The target is the C2 domain of rat extended synaptotagmin-1, a protein that helps tether the endoplasmic reticulum to the plasma membrane. The binder is a nanobody, a single antibody domain that reaches its target mainly through loops.

Target sequence: PLGQVKLTVWYHSDEQKLISIIHSCRALRQNGRDLPDPYVSVLLLPDKNRGTKRKTSQKKRTLNPEFNERFEWDLPLDGTLRRKLDVSVKSNSSFMSRERELLGKVQLDLAEIDLSQGAAQWY
Starting nanobody: EVQLVESGGGLVQAGGFLRLSCELRGSTFENKAMAWFRQAPGKEREFVAGMGLLPLYLEFVKGRFTISRDNAKSTVYLQMSSLKPEDTAIYFCARTRSGGLSIRRLNNYYWGRGTQVTVSS

Structure prediction before any mutation:
């Protein structure tokens, strides 16, 4: 089975912000003998001017990285509900390669989830 | 049996104020998510504001409406200010049946009978 990512996502109406915390991943796949150096890339789709992309720091040689990194997007709730949060777990290959390897991906339809709770969940 | 009783509607001039109330009866209040929706003549019922752990508001209410709850009275409120004629509608109180607050899924709620809000110019 594919790995999982633990995150929160909620909307803060007073600040007009969508907020997500990327907590950790678990049980990421290992392609080949080397452990990956994972990071998580998030963006809102559609991403008109490529201004929504955010990335965690990279963790070295692990299938179970912990990040606990917070990201924010300034937009109204109406706009938020028309978008999806695209969460991709990637790795820069172990040393000399510049190729990025996708380890997992999930898209969250922001209109289908409860943005009022702020509880962490595995996806 | 779940019962939602709205009150506080009425006729008000543009720029005015109203405070809608909704009391939950016949069920435990147990921190269930509550919401206000509205429906103008000829239009579909639309989300206005909701209260799970945190409040949610659609942008058209930005700064004009405030949702709050009083757990001791099993009551949720919608404080409405700076009212405009386009706010004229029947306002419905709603409580989630299961799960969390949903803006799209109208069948996720128990509904009140609604209270009319009319804003004259």
């Amino acid at each position: 089975p594919l790995g999982q990512v633990k995150l929160t996502v909620w909307y803060h109406s007073d600040e007009q912000k969508l907020i997500s915390i990327i907590h950790s991943c678990r049980a990421l796949r290992q392609n080949g003998r080397d452990l990956p150096d994972p990071y998580v890339s998030v963006l809102l789709l559609p991403d008109k001017n490529r201004g929504t992309k955010r990335k965690t720091s990279q963790k070295k040689r692990t299938l179970n990285p912990e990040f606990n990194e917070r990201f924010e997007w300034d937009l109204p709730l109406d706009g938020t509900l028309r978008r999806k949060l695209d969460v991709s777990v990637k790795s820069n290959s172990s040393f000399m390669s510049r190729e990025r390897e996708l380890l997992g991906k999930v898209q969250l339809d922001l209109a289908e989830i409860d943005l009022s709770q702020g509880a962490a969940q595995w996806y | 049996e779940v019962q939602l009783v709205e009150s506080g509607g009425g006729l008000v001039q543009a720029g005015g104020f109203l405070r809608l109330s909704c009391e939950l009866r016949g069920s435990t209040f147990e921190n269930k998510a509550m919401a206000w929706f509205r429906q103008a003549p000829g239009k579909e019922r639309e989300f206005v504001a909701g209260m799970g752990l945190l409040p949610l508001y659609l942008e058209f209410v930005k700064g004009r409406f405030t949702i709050s709850r009083d757990n001791a009275k099993s009551t949720v409120y919608l404080q409405m200010s700076s009212l405009k004629p386009e706010d004229t509608a029947i306002y419905f109180c709603a409580r989630t049946r299961s799960g969390g607050l949903s803006i799209r899924r109208l069948n996720n709620y128990y509904w009140g009978r609604g209270t009319q809000v009319t804003v004259s110019s």

Numbering runs sequentially along each chain, so it does not follow antibody conventions. The structures here are modelled, and every stated effect on binding comes from a computed interface score, not an experiment.

The target's site combines three surfaces: a loop from Ile113 to Ala119, strand residues Trp10 and Tyr11 with nearby Ser13, and a helix offering Leu77, Asp78 and Leu81. It is partly greasy, partly acidic, and rich in exposed backbone. In the starting model, the binder's CDR2 lies along the loop and strand, while its CDR3 reaches Asp114, Leu81 and the acidic residues Asp109 and Glu112. Each candidate below changes the reference, meaning the best design so far.

## Candidate 1: positions 57 and 101

Is predicted binding lost with Tyr57→Leu/Leu101→Thr?

Prediction: Yes, binding declines, and the reference stays. In the reference, CDR2 Tyr57 hydrogen-bonds through its backbone to target Ser13, and CDR3 Leu101 does the same to target Asp114. With both swaps, the model cannot place either residue reliably. Since these bonds use backbone, the contacts alone don't say why the side chains matter.

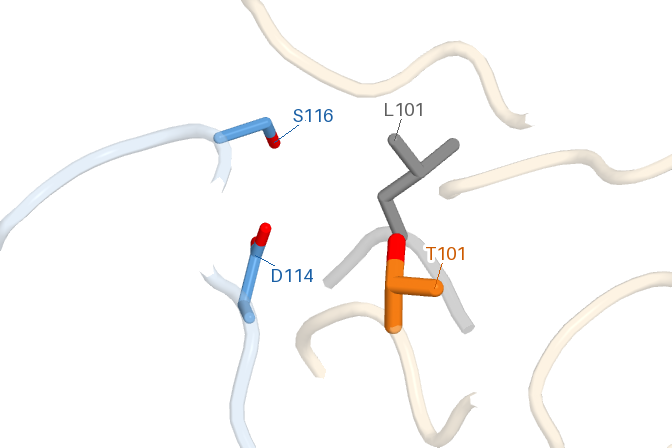
Leu101→Thr near target Asp114 and Ser116, with the old side chain gray, the new one orange and the target's residues blue. The close-ups each come from a single predicted structure, whose polar contacts are dashed; a bond that most other predictions lack is treated as absent in the text.

## Candidate 2: positions 57 and 101

Classify the predicted effect of Tyr57→Val/Leu101→Gln on binding to the target as increased, decreased, or unchanged.

Prediction: Decreased. The reference is kept. The same two backbone bonds, to target Ser13 and Asp114, can no longer be read with confidence. Val is smaller than Tyr and lacks its ring, which may leave the CDR2 edge less well supported, but the paired swaps cannot be separated.

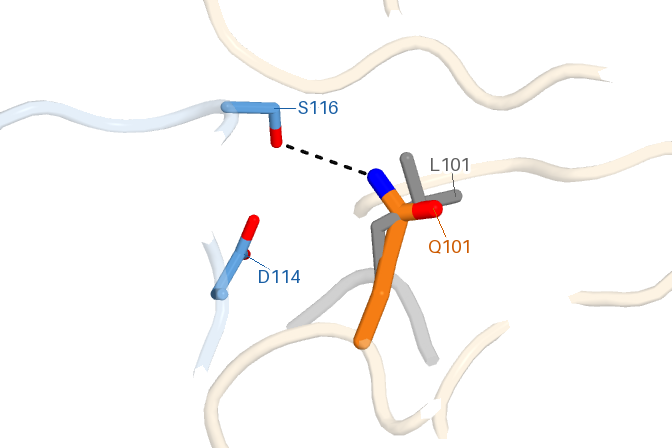
Leu101→Gln, with target residues Asp114 and Ser116.

## Candidate 3: positions 52 and 53

Would it be possible for you to tell me how predicted binding shifts, if at all, with the Gly52→Ser/Leu53→Asp variant of this binder?

Prediction: It shifts upward, and this variant becomes the reference. Both residues sit in CDR2, facing the target's loop. Gly52 has only slight contact there; Ser52 hydrogen-bonds to target Asp114 and Ser116. Asp53 keeps Leu53's backbone pairing with Ser116 and its contact with Gln117, and its side chain adds a hydrogen bond to the backbone of Gly118. Small polar side chains probably suit this exposed loop better than a bare glycine and a greasy leucine, though the gain belongs to the pair.

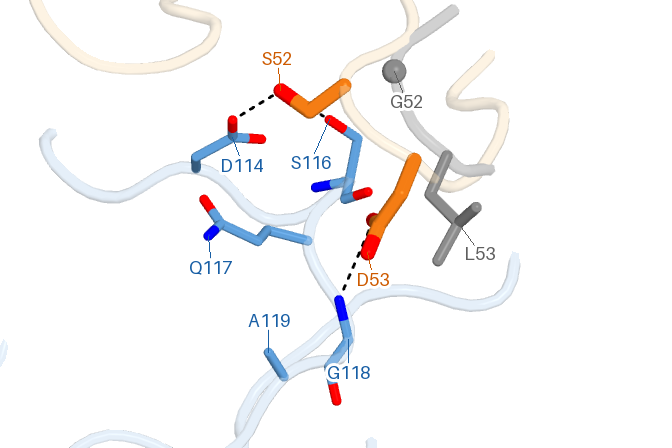
Gly52→Ser and Leu53→Asp beside target residues Asp114, Ser116, Gln117, Gly118 and Ala119.

## Candidate 4: positions 52 and 100

hey, Ser52→Asn/Gly100→Ile: good idea or bad idea for predicted binding?

Prediction: Bad idea; binding drops, and the reference stands. Asn52 in CDR2 still hydrogen-bonds to target Asp114 and keeps a backbone bond to Ser116, but the side chain's own bond to Ser116 disappears. In CDR3, Ile100 now presses against Asp114, where Gly100 made only light contact. A greasy side chain against a charged one is a plausible cost, as is the lost bond.

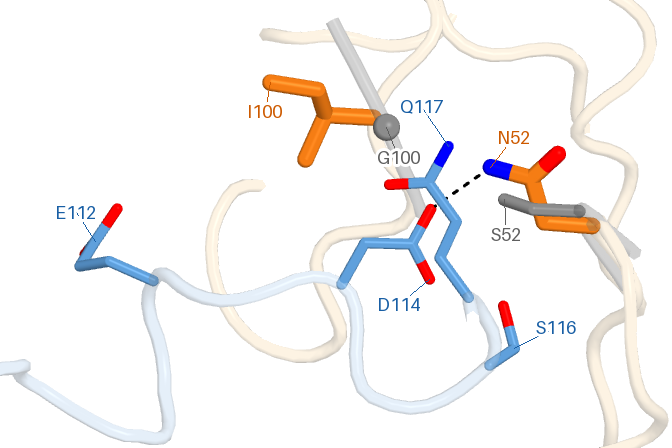
Ser52→Asn and Gly100→Ile, with target residues Glu112, Asp114, Ser116 and Gln117.

## Candidate 5: positions 51 and 104

Is the Met51→Tyr/Arg104→Tyr variant worse at binding the target, by prediction, than the reference?

Prediction: Yes, it is worse, so the reference is unchanged. CDR2 residue 51 makes only slight contact with target Ser116 before and after. In CDR3, Arg104 rests on Ala111; Tyr104 keeps that contact and adds Leu81, while neighbouring Ile103 lets go of Leu77. Tyr also gives up Arg's positive charge near an acidic surface, which may contribute.

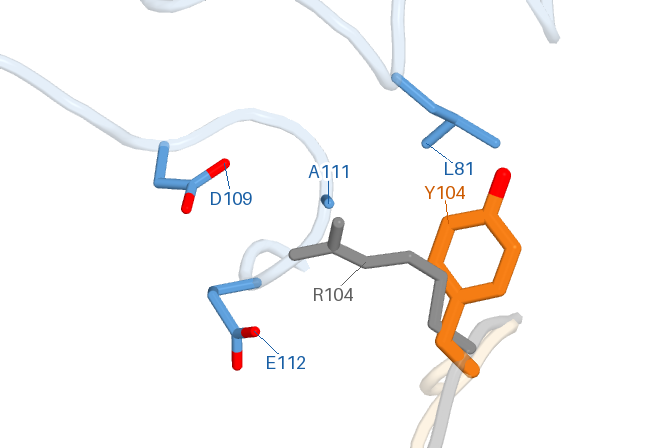
Arg104→Tyr among target residues Leu81, Asp109, Ala111 and Glu112.

## Candidate 6: positions 58 and 105

Is predicted binding lost with Leu58→Glu/Arg105→Asn?

Prediction: No, it's gained, and both swaps carry forward. This is surprising on contacts alone. CDR2 residue 58 touches target Leu77 only lightly, as Leu or as Glu. In CDR3, Arg105 has a salt bridge with target Glu112, while Asn105 has no steady target contact. The contacts therefore don't explain the improvement.

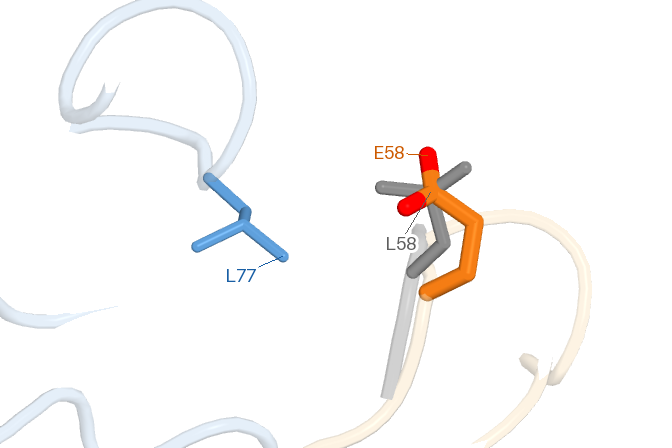
Leu58→Glu near target Leu77.

## Candidate 7: positions 52 and 53

Classify the predicted effect of Ser52→Asn/Asp53→Leu on binding to the target as increased, decreased, or unchanged.

Prediction: Decreased. The reference remains in place. CDR2's backbone bonds to target Ser116 survive, and Asn52 still bonds to Asp114. What goes is side-chain bonding: Ser52's to Ser116, and Asp53's to the backbone of Gly118. Leu cannot replace the latter because its side chain has no hydrogen-bonding group, a likely part of the loss.

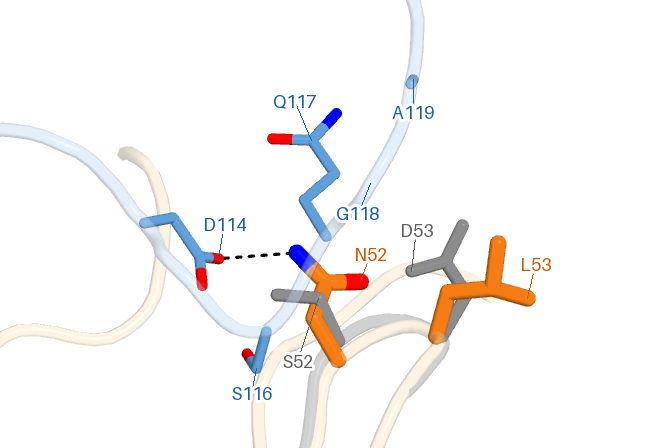
Ser52→Asn and Asp53→Leu, with target residues Asp114, Ser116, Gln117, Gly118 and Ala119.

## Candidate 8: positions 55 and 101

Would it be possible for you to tell me how predicted binding shifts, if at all, with the Pro55→Asp/Leu101→Ile variant of this binder?

Prediction: It shifts downward by a large margin, and the reference holds. CDR2 Pro55 has light contact with target Tyr11 and Ser13; CDR3 Leu101 has its backbone bond to Asp114. Neither position is reliably placed after the swaps. Leu101→Ile is a mild change in chemistry, so replacing rigid Pro with charged Asp may matter more, but no variant tests that alone.

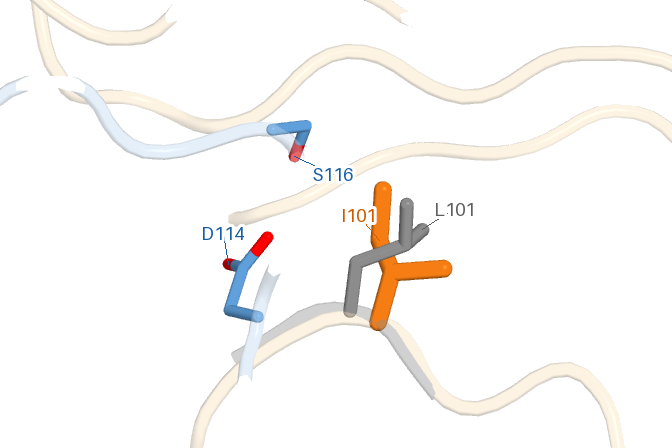
Leu101→Ile laid onto the earlier design's pose, near target Asp114 and Ser116.

## Candidate 9: positions 57 and 103

hey, Tyr57→Ile/Ile103→Met: good idea or bad idea for predicted binding?

Prediction: Bad idea; binding drops a long way, and the reference is retained. Tyr57 in CDR2 both bonds to and rests against target Ser13, while Ile103 in CDR3 sits against Leu77 and Leu81. Confidence in both placements is lost. Met is greasy too, so its more flexible shape may fit the leucines less well, or the missing Tyr ring may be the problem.

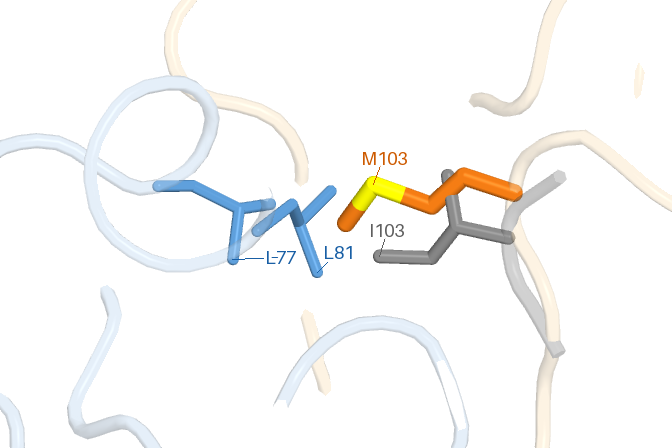
Ile103→Met laid onto the earlier design's pose, with target Leu77 and Leu81.

## Candidate 10: positions 96 and 97

Is the Thr96→Arg/Arg97→Ser variant worse at binding the target, by prediction, than the reference?

Prediction: No, it is better, and it becomes the reference. Neither residue, at the start of CDR3, has steady contact with the target before or after. Elsewhere, Leu56 moves its contact from target Leu77 to Leu115, and Glu58 comes near Asp78, an unfavorable pairing of negative charges. Direct contacts give no clear reason for the gain; an effect within the nanobody is possible.

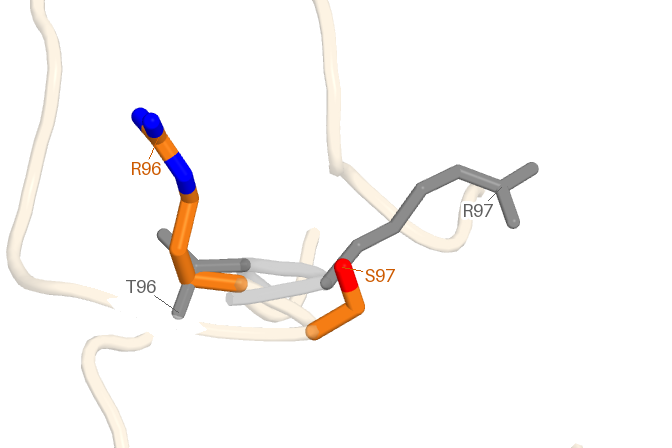
Thr96→Arg and Arg97→Ser, with no target residue close enough to be drawn.

## Candidate 11: positions 54 and 101

Is predicted binding lost with Leu54→Tyr/Leu101→Phe?

Prediction: Yes, binding declines sharply, and the reference stays. CDR2 Leu54 lies against target Trp10 and Ser116 and pairs with Ser116 backbone to backbone; CDR3 Leu101 bonds to Asp114. Both swaps bring in bulky aromatic rings, and neither residue is then confidently placed. Too much bulk in a close-fitting region is a reasonable suspicion.

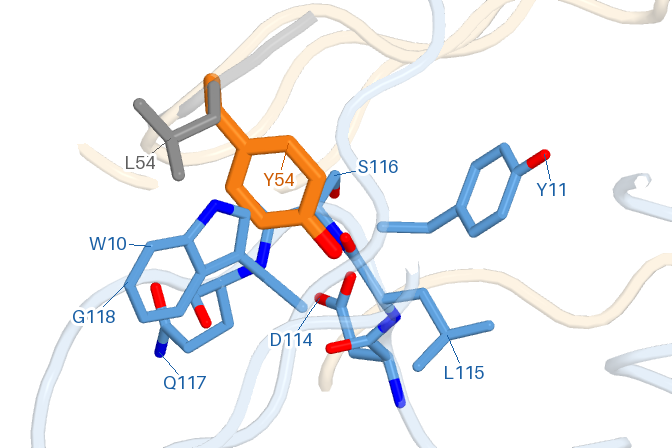
Leu54→Tyr laid onto the earlier design's pose, around target Trp10, Tyr11 and residues Asp114 to Gly118.

## Candidate 12: positions 57 and 104

Classify the predicted effect of Tyr57→Ser/Arg104→Ile on binding to the target as increased, decreased, or unchanged.

Prediction: Decreased, and greatly. The reference is not replaced. CDR2 Ser57 keeps the backbone bond to target Ser13 but loses Tyr's contact against it. In CDR3, Arg104 has a salt bridge with Asp78 and rests on Leu81; uncharged Ile104 cannot form that bridge and touches Leu81 and Ala111 only lightly. Both losses may count.

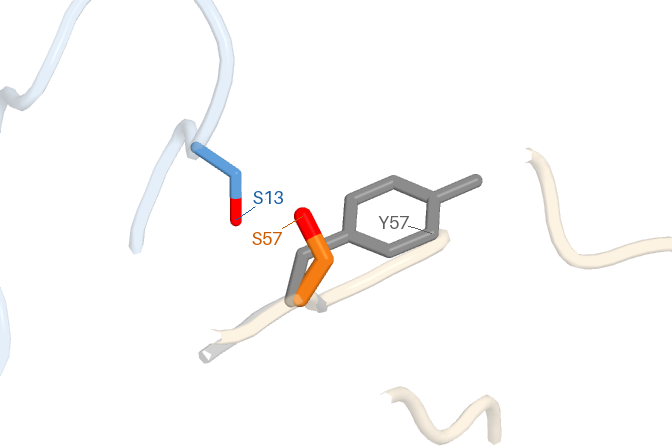
Tyr57→Ser at target Ser13.

## Candidate 13: positions 56 and 101

Would it be possible for you to tell me how predicted binding shifts, if at all, with the Leu56→Phe/Leu101→Phe variant of this binder?

Prediction: It shifts far downward, leaving the reference as it was. CDR2 Leu56 nestles against target Tyr11 and Leu115, and Leu101 again supplies the backbone bond to Asp114. Neither survives as a trustworthy contact. Phe is greasy like Leu, so size rather than polarity is the likelier difficulty.

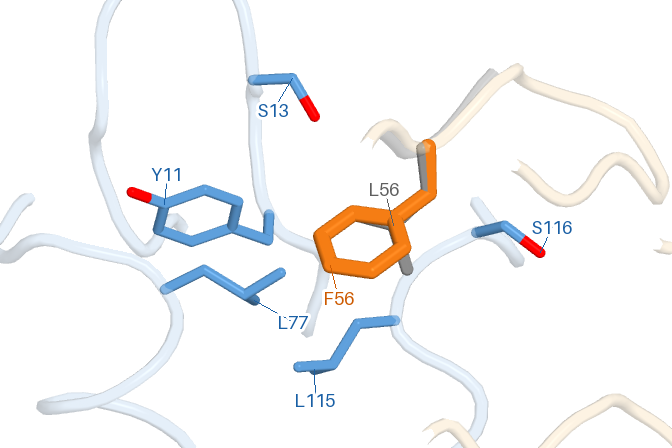
Leu56→Phe laid onto the earlier design's pose, with target Tyr11, Ser13, Leu77, Leu115 and Ser116.

## Candidate 14: positions 50 and 103

hey, Gly50→Glu/Ile103→Arg: good idea or bad idea for predicted binding?

Prediction: Bad idea; binding drops heavily, and the reference persists. CDR2 Gly50 has slight contact with target Ser116, and CDR3 Ile103 sits against Leu77 and Leu81. After the swaps, neither is reliably positioned. Putting a charge beside two leucines is an evident mismatch, while Glu brings both bulk and charge where Gly had no side chain.

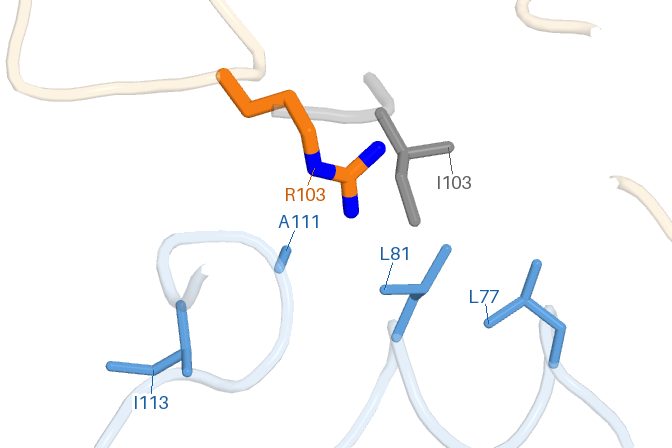
Ile103→Arg laid onto the earlier design's pose, near target Leu77, Leu81, Ala111 and Ile113.

## Candidate 15: positions 58 and 100

Is the Glu58→Arg/Gly100→Ala variant worse at binding the target, by prediction, than the reference?

Prediction: Yes, it is worse, and the reference is kept. In CDR2, Arg58 turns a repulsive closeness to target Asp78 into a salt bridge. Yet CDR3 Arg104 loses its own salt bridge with Asp78, and Glu59 loses contact with Leu77. The new bridge may simply replace the old one. Ala100, like Gly100, has only slight contact with Asp114.

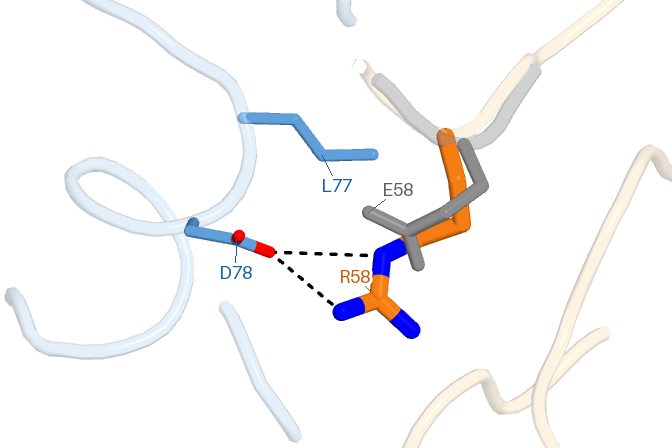
Glu58→Arg beside target Leu77 and Asp78.

## Candidate 16: positions 55 and 103

Is predicted binding lost with Pro55→Phe/Ile103→Lys?

Prediction: Yes, binding declines by a wide margin, and the reference stands. CDR2 Pro55 lightly meets target Tyr11 and Ser13; CDR3 Ile103 covers Leu77 and Leu81. Neither new side chain is confidently placed. Lys puts a positive charge against greasy leucines, a likely penalty, and Phe's added bulk may hurt too.

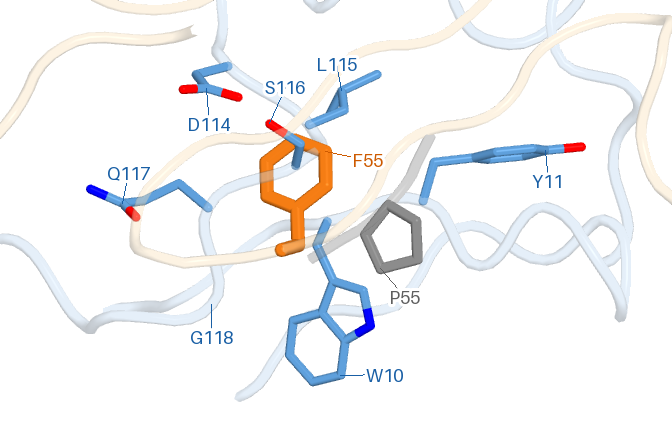
Pro55→Phe laid onto the earlier design's pose, around target Trp10, Tyr11 and residues Asp114 to Gly118.

## Candidate 17: positions 52 and 53

Classify the predicted effect of Ser52→Asn/Asp53→Leu on binding to the target as increased, decreased, or unchanged.

Prediction: Decreased, this time by a large amount; the reference is untouched. This is Candidate 7's pair, now tried with Arg96 and Ser97 in place. Again the side-chain bonds to target Ser116 and to the backbone of Gly118 vanish, while the backbone bonds to Ser116 remain. Leu56 also trades Leu115 for Leu77. The contacts don't settle why the fall is steeper here.

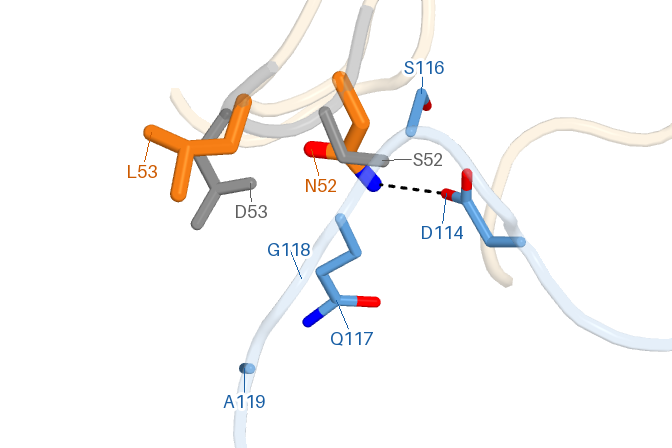
Ser52→Asn and Asp53→Leu in the later reference, with target Asp114, Ser116, Gln117, Gly118 and Ala119.

## Candidate 18: positions 52 and 53

Would it be possible for you to tell me how predicted binding shifts, if at all, with the Ser52→Asn/Asp53→Gln variant of this binder?

Prediction: It shifts strongly downward, and the reference stays. Gln53 is polar, yet like Leu53 it lacks Asp53's bond to the backbone of target Gly118, and Asn52 again lacks the side-chain bond to Ser116. Leu56 also loses Leu115. Polarity alone seems insufficient at 53; Asp's shorter, charged side chain may suit the spot better.

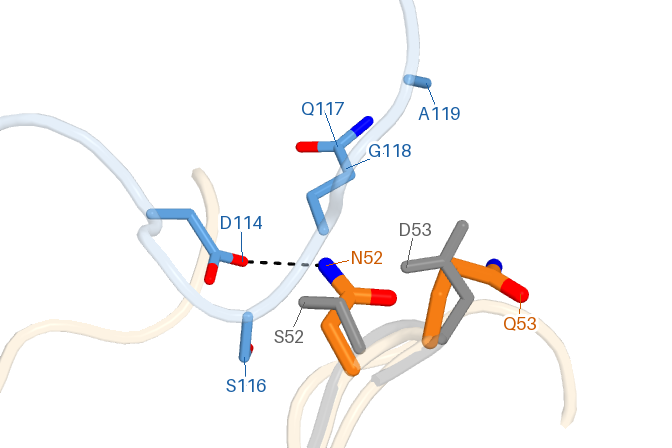
Ser52→Asn and Asp53→Gln, with target Asp114, Ser116, Gln117, Gly118 and Ala119.

## What this target wants from a binder

The best design overall is the reference set by Candidate 10. It carries Gly52→Ser/Leu53→Asp, Leu58→Glu/Arg105→Asn and Thr96→Arg/Arg97→Ser, and its predicted improvement over the starting nanobody is large.

Final nanobody: EVQLVESGGGLVQAGGFLRLSCELRGSTFENKAMAWFRQAPGKEREFVAGMSDLPLYEEFVKGRFTISRDNAKSTVYLQMSSLKPEDTAIYFCARRSSGGLSIRNLNNYYWGRGTQVTVSS

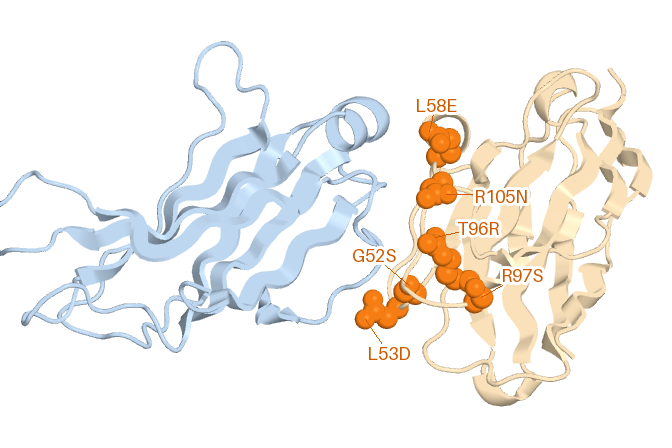
The whole final complex, with the target pale blue, the binder pale orange, and the side chains that differ from the start shown as orange spheres.

The predictions favor a CDR2 that follows the target's 114–118 loop with small, polar side chains at its tip. Ser52 and Asp53 work together there, and Asn52 falls short in every pairing tried. Beside them, Leu54 and Leu56 meet Trp10, Tyr11 and Leu115; the aromatic replacements tried do badly, though always alongside a change at Leu101. Tyr57 is best left alone, since Leu, Val, Ile and Ser all come with losses, and so is Pro55.

In CDR3, the predictions favor a greasy, well-fitted Ile103 against Leu77 and Leu81, and a positive Arg104 near Asp78. Leu101 bonds through its backbone, yet every variant that changes it scores worse, so it merits caution. Position 100 seems to want to stay small, although even Ala appears in a losing pair.

The things to avoid are charge against the leucines, extra bulk along the loop and strand, and a second positive residue competing for Asp78. Because swaps came in pairs, these remain leanings rather than rules. The gains at 58/105 and 96/97 also show that contacts with the target do not explain everything.